Engineer: The target is a carrier domain-containing protein, possibly just one domain of it, and the binder is an antibody Fv. The site spans helices and loops, with hydrophobic side chains alongside polar and charged ones.

Target sequence: MWDPQFEQILRDYLPFLSADEPLTEDINLREHGLDSLAMVELLANLENAFAVRFVDEALKLETFQSPGVLWSTLSGLTAANA

Starting Fv: VH: QVQLVQSGAEVKKPGSSVKVSCKASGGFGKQAIVSWVRQAPGQGLEWMGWIFLGLGITNYAQKFQGRVIITADESSNTAYMELNSLKSEDTAVYYCAKLPLEFFTSTNDEGEDDEDIWGQGTMVTVSS VL: DIVLTQTPLSLPVSLGDQASISCRSSQSLLHSNGNNFLHWYLQKPGQSPKLLIYKASNRSSGVPDRFSGSGSGTDFTLKISRVEAEDLGVYFCSQSSARSEMTFGAGTKLELK

Analyst: Every structure and binding outcome here is computed, and none is measured. H: and L: mark the binder's heavy and light chains, while target residues have no prefix. Numbering runs sequentially along each chain and follows no antibody scheme.

Engineer: The first candidate is H:I33L in CDR-H1, where the isoleucine only grazes V40. What happens?

Analyst: Predicted affinity is about the same, so the starting design remains the parent, the best so far on which each candidate is built. The leucine has no steady target contact. H:S106 also loses its hydrogen bonds to E41, apparently at little cost.

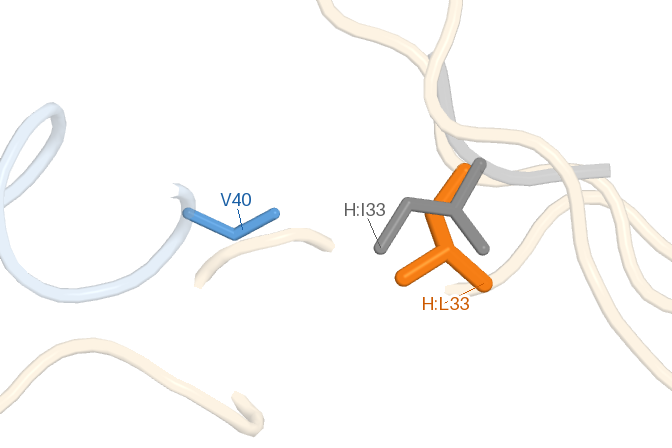
H:I33L beside target V40, with the old side chain in gray, the new one in orange and target residues in blue. Here and below, any dashes link polar atoms that lie close in one sampled model; only those that persist from model to model count as bonds in the text.

Engineer: In CDR-H2, H:I57 rests against S36, M39 and L61. What about H:I57V?

Analyst: It is predicted to stabilize the complex and becomes the parent. Valine, one carbon smaller, keeps only the S36 contact, and H:W50 now reaches S36 too. Less bulk may let the neighbors settle closer, though the contacts alone don't explain the gain.

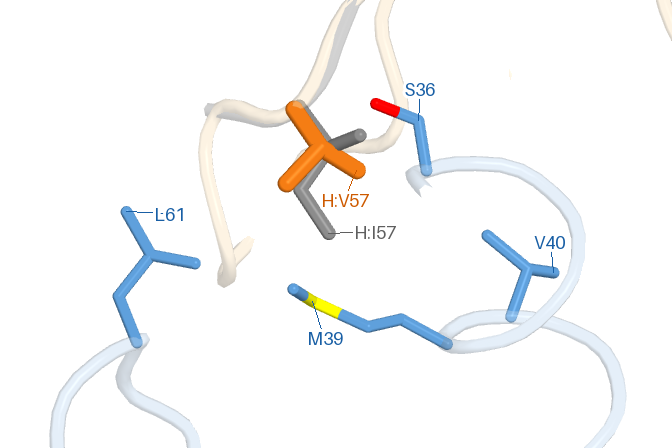
H:I57V with target S36, M39, V40 and L61.

Engineer: H:K30 in CDR-H1 forms a salt bridge with D56. How does H:K30S fare?

Analyst: Expected affinity hardly moves, and the parent stays. Serine gives up the bridge and just brushes L59. The ion pair probably contributes little, as is common when water competes for both charges.

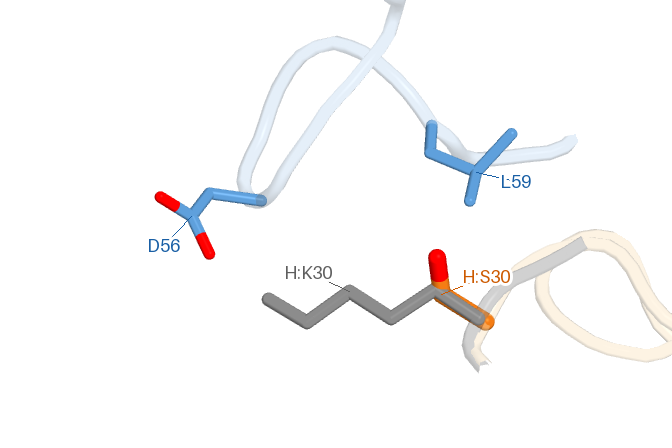
H:K30S with target D56 and L59.

Engineer: Consider H:W50Y/H:S106A/L:R99G. The CDR-H2 tryptophan lies against S36, L37 and V40. In this parent the CDR-H3 serine skims Y13 and E41, and the CDR-L3 arginine skims L37 and A38.

Analyst: Together they are predicted to destabilize the complex greatly, and none is kept. The Fv cannot be placed on the target with confidence, so there are no new contacts to describe. Losing the broad tryptophan ring is a plausible cause, but the three effects can't be separated.

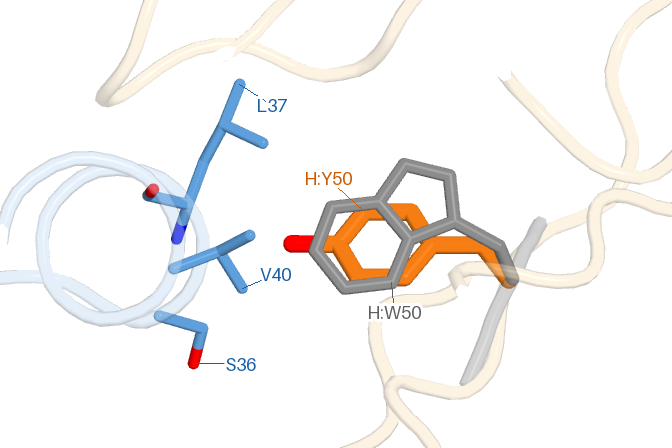
H:W50Y with target S36, L37 and V40.

Engineer: And H:S106G alone, removing the side chain that lightly meets Y13 and E41?

Analyst: The modelled complex is about as stable as before, so the parent is unchanged. Glycine makes no lasting contact, which suggests that the serine's light touches add little in this parent.

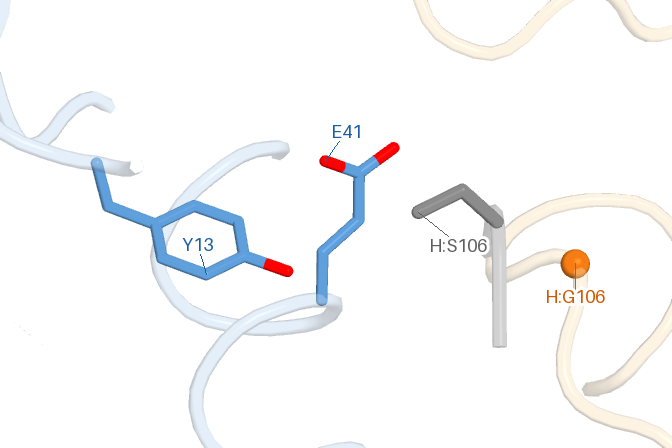
H:S106G with target Y13 and E41.

Engineer: H:Q31 in CDR-H1 hydrogen-bonds to E47 and the backbone of F54, and leans on L59. What does H:Q31R do?

Analyst: This replacement is expected to enhance affinity and is carried forward. Arginine keeps the F54 backbone bond, forms a salt bridge with E47 and lies against R53 despite their like charges. H:S106 also gains a hydrogen bond to N45. The guanidinium group likely suits this spot because it offers both a charge for the carboxylate and several hydrogen-bond donors.

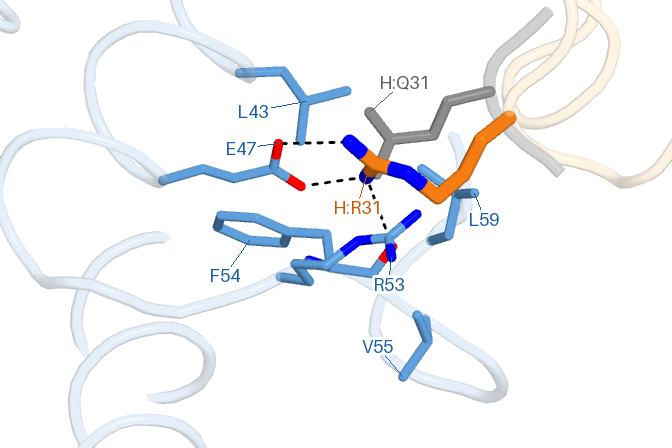
H:Q31R with target E47, R53, F54 and L59.

Engineer: H:F52 in CDR-H2 sits against V40 and L43. What follows from H:F52T?

Analyst: A large reduction in affinity is expected, so phenylalanine stays. Threonine scarcely reaches V40 and loses L43. It is probably too small and polar to cover this hydrophobic helix face, and a new salt bridge from H:D109 to R53 doesn't compensate.

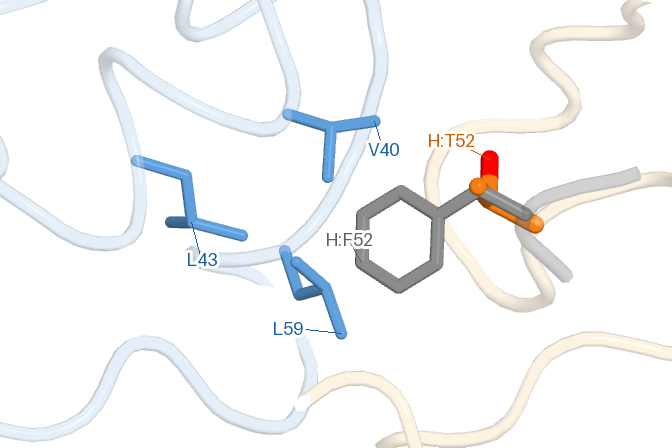
H:F52T with target V40, L43 and L59.

Engineer: Take H:K30S/H:F52Y/H:T58D. The lysine now only grazes L59, the phenylalanine covers V40 and L43, and the CDR-H2 threonine hydrogen-bonds to S36 through its own backbone.

Analyst: The set is predicted to destabilize the complex severely and is dropped. All three positions keep their contacts, so those don't explain it. H:K30S is neutral in an earlier parent, which points toward the other two. A hydroxyl or a negative charge may be costly near a hydrophobic surface, but neither is isolated.

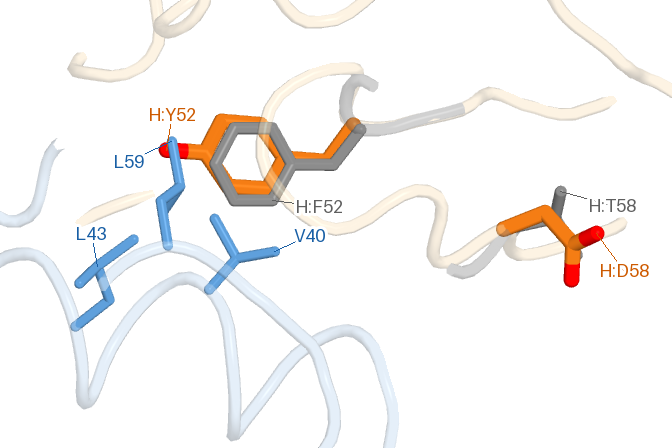
H:F52Y/H:T58D with target V40, L43 and L59.

Engineer: What of H:T58Y/H:F104A/L:R99W? The threonine has that backbone bond to S36, while H:F104 in CDR-H3 and L:R99 each brush L37.

Analyst: No real change in affinity is predicted, and the parent stands. The new tryptophan meets V40 and E41, the tyrosine and alanine have no steady contacts, and H:W50 loses V40. Gains and losses may cancel, or these contacts may matter little.

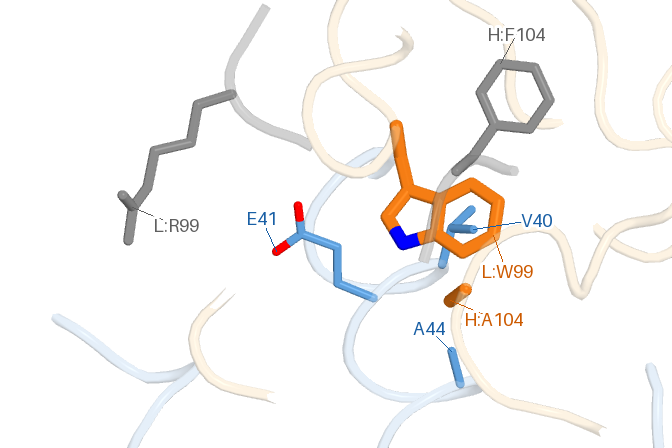
L:R99W/H:F104A with target V40, E41 and A44, the old binder laid onto the new pose.

Engineer: H:G54 in CDR-H2 is just within reach of L59 and K60. How does H:G54V compare?

Analyst: It is expected to reduce affinity, so glycine is retained. Valine does press against L59, but its branched side chain may crowd the loop or disfavor a backbone shape that glycine adopts easily.

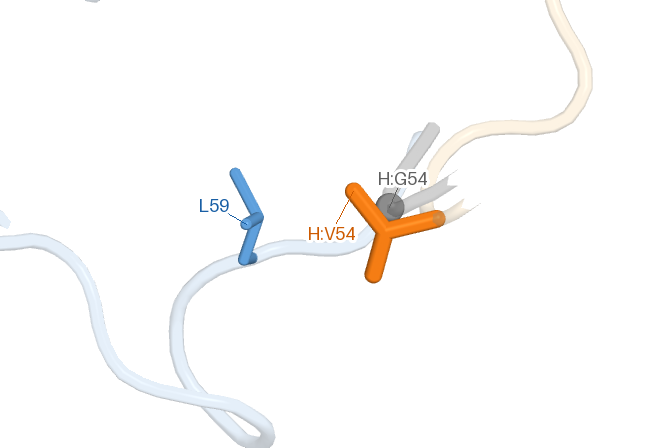
H:G54V with target L59.

Engineer: H:W50F/H:F52I/H:G54A changes the tryptophan on S36, L37 and V40, the phenylalanine on V40 and L43, and that glycine near L59 and K60. What is the result?

Analyst: The combination is predicted to destabilize the complex and is set aside. H:F50 holds only L37, H:I52 holds only V40, and H:A54 meets L59. Elsewhere, H:N59 gains L37 and H:E102 forms a salt bridge with R53, while H:S106 loses its bond to N45. Thinner aromatic coverage of the helix could be responsible, though the alanine may contribute.

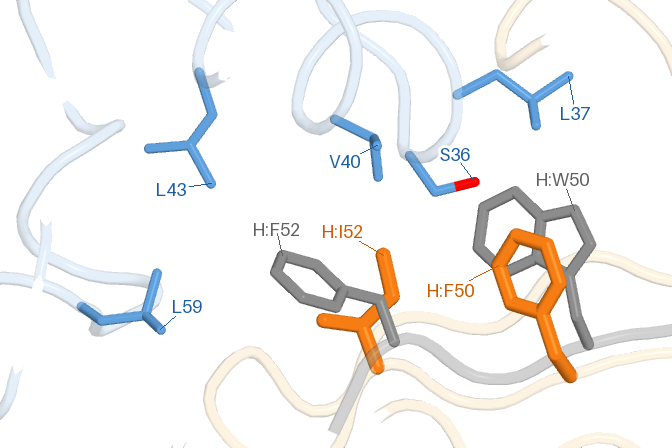
H:W50F/H:F52I with target S36, L37, V40, L43 and L59.

Engineer: H:N108 in CDR-H3 has no steady contact with the target. Does H:N108D matter?

Analyst: Predicted stability is essentially level, leaving the parent in place. Aspartate finds no partner either, so its charge presumably stays in solvent.

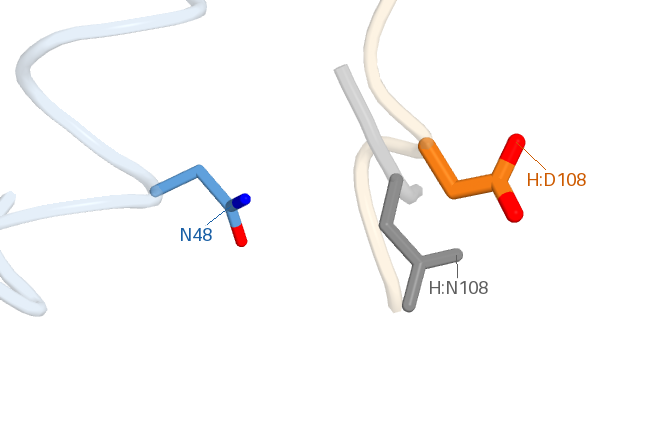
H:N108D with target N48.

Engineer: What about H:G54L, at the glycine that skims L59 and K60?

Analyst: Leucine is expected to reduce affinity sharply and is not adopted. It lodges against L43, F54 and L59. H:R31 gains contact with V55 but loses its F54 backbone bond, H:L55 loses K60, and H:S106 loses its N45 bond. Taken with valine, this suggests that a side chain here disturbs the fit more than its new contacts repay.

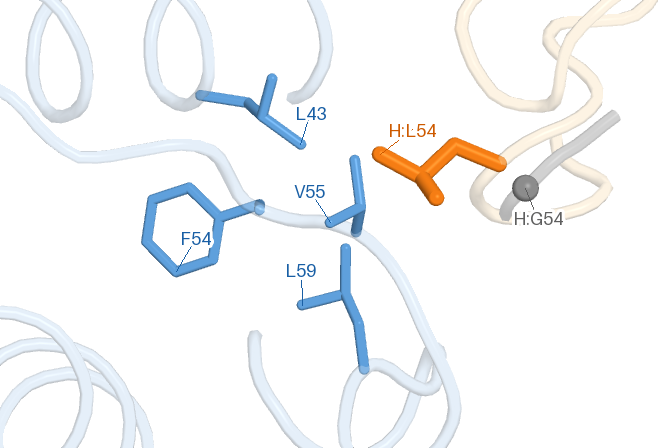
H:G54L with target L43, F54, V55 and L59.

Engineer: H:R31 pairs with E47, lies against R53 and bonds to the F54 backbone. How does H:R31K do?

Analyst: Lysine is predicted to destabilize the complex, so arginine remains. It keeps the E47 bridge and touches L59, but loses the F54 bond and the packing with R53 while staying near that positive charge. H:D109 bridges to R53 but approaches the like-charged E47, H:S106 loses its N45 bond, and H:T107 loses A44. Charge alone seems insufficient: glutamine supplies the backbone bond, lysine the salt bridge, and arginine both.

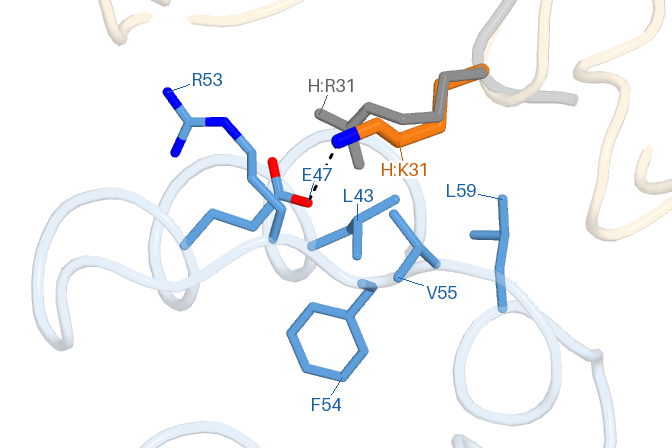
H:R31K with target E47, R53, F54 and L59.

Engineer: Consider H:R31G/H:F52Y/H:V57Y. The arginine engages E47, R53 and F54, the phenylalanine V40 and L43, and the valine S36.

Analyst: This candidate is expected to reduce affinity greatly, and the parent is kept. No reliable bound arrangement emerges. Removing arginine's interactions while enlarging two CDR-H2 side chains could spoil the fit, but no single replacement can be blamed.

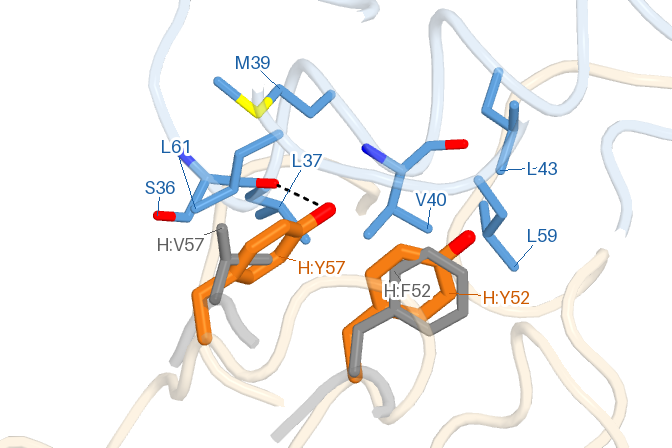
H:F52Y/H:V57Y with target S36, M39, V40, L43 and L61.

Engineer: In CDR-H3, H:T107 rests on A44, N45 and N48, while H:N108 and H:E115 have no steady target contacts. What does H:T107S/H:N108E/H:E115K do?

Analyst: It is predicted to stabilize the complex and becomes the parent. H:S107 only grazes A44, E47 and N48, H:E108 brushes N48, and H:K115 has no steady contact. H:S106 gains a hydrogen bond from its backbone to N48, while H:T105 loses A44. The loop may sit more favorably along the helix, but the credit belongs to the three together.

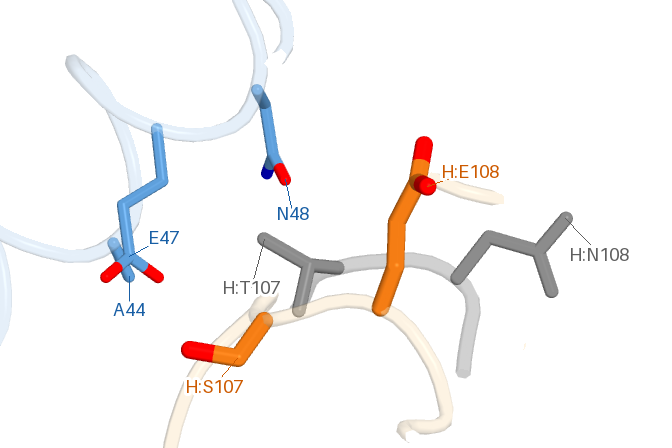
H:T107S/H:N108E with target A44, E47 and N48, the old binder laid onto the new pose.

Engineer: Which design is best overall?

Analyst: The one carrying H:Q31R/H:I57V/H:T107S/H:N108E/H:E115K. These replacements are expected to enhance affinity greatly over the start, and the interface is predicted with confidence.

Final Fv: VH: QVQLVQSGAEVKKPGSSVKVSCKASGGFGKRAIVSWVRQAPGQGLEWMGWIFLGLGVTNYAQKFQGRVIITADESSNTAYMELNSLKSEDTAVYYCAKLPLEFFTSSEDEGEDDKDIWGQGTMVTVSS VL: DIVLTQTPLSLPVSLGDQASISCRSSQSLLHSNGNNFLHWYLQKPGQSPKLLIYKASNRSSGVPDRFSGSGSGTDFTLKISRVEAEDLGVYFCSQSSARSEMTFGAGTKLELK

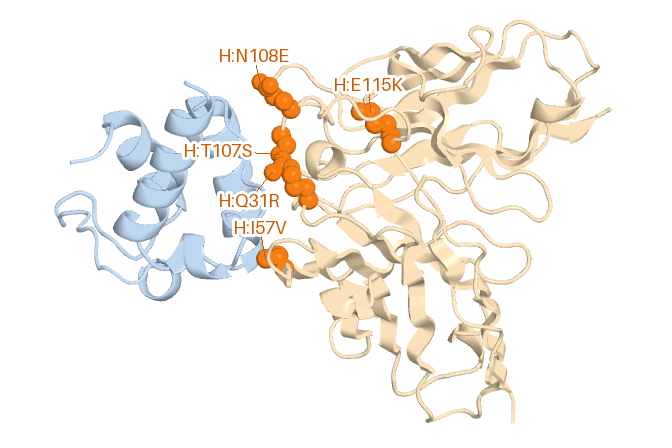
The whole final complex, with the target in pale blue, the binder in pale orange and side chains that differ from the start as orange spheres.

Engineer: What does this target want from a binder?

Analyst: The predictions favor a hydrophobic CDR-H2 flanked by specific polar contacts. In the final design, H:W50 covers L37, H:F52 meets V40 and L59, and H:V57 meets S36 and V40. H:L55 spans M39, L59, K60 and F64, while H:N59 touches L37 and H:T105 touches V40, though no candidate tests those three. The preferred side chains are phenylalanine at H:52, valine over isoleucine at H:57, and probably tryptophan at H:50, which is only ever replaced in combinations.

On the polar side, the predictions favor arginine at H:31, reaching both E47 and the F54 backbone, and a CDR-H3 arrangement that lets H:S106 hydrogen-bond to N45 and N48. They disfavor bulk in place of H:G54, a small polar residue at H:52 and lysine in place of H:R31, and they cast doubt on tyrosine at H:52. The single replacements at H:30, H:33 and H:108 make little predicted difference. Extra contacts are no guarantee of higher predicted affinity, particularly when they displace existing ones.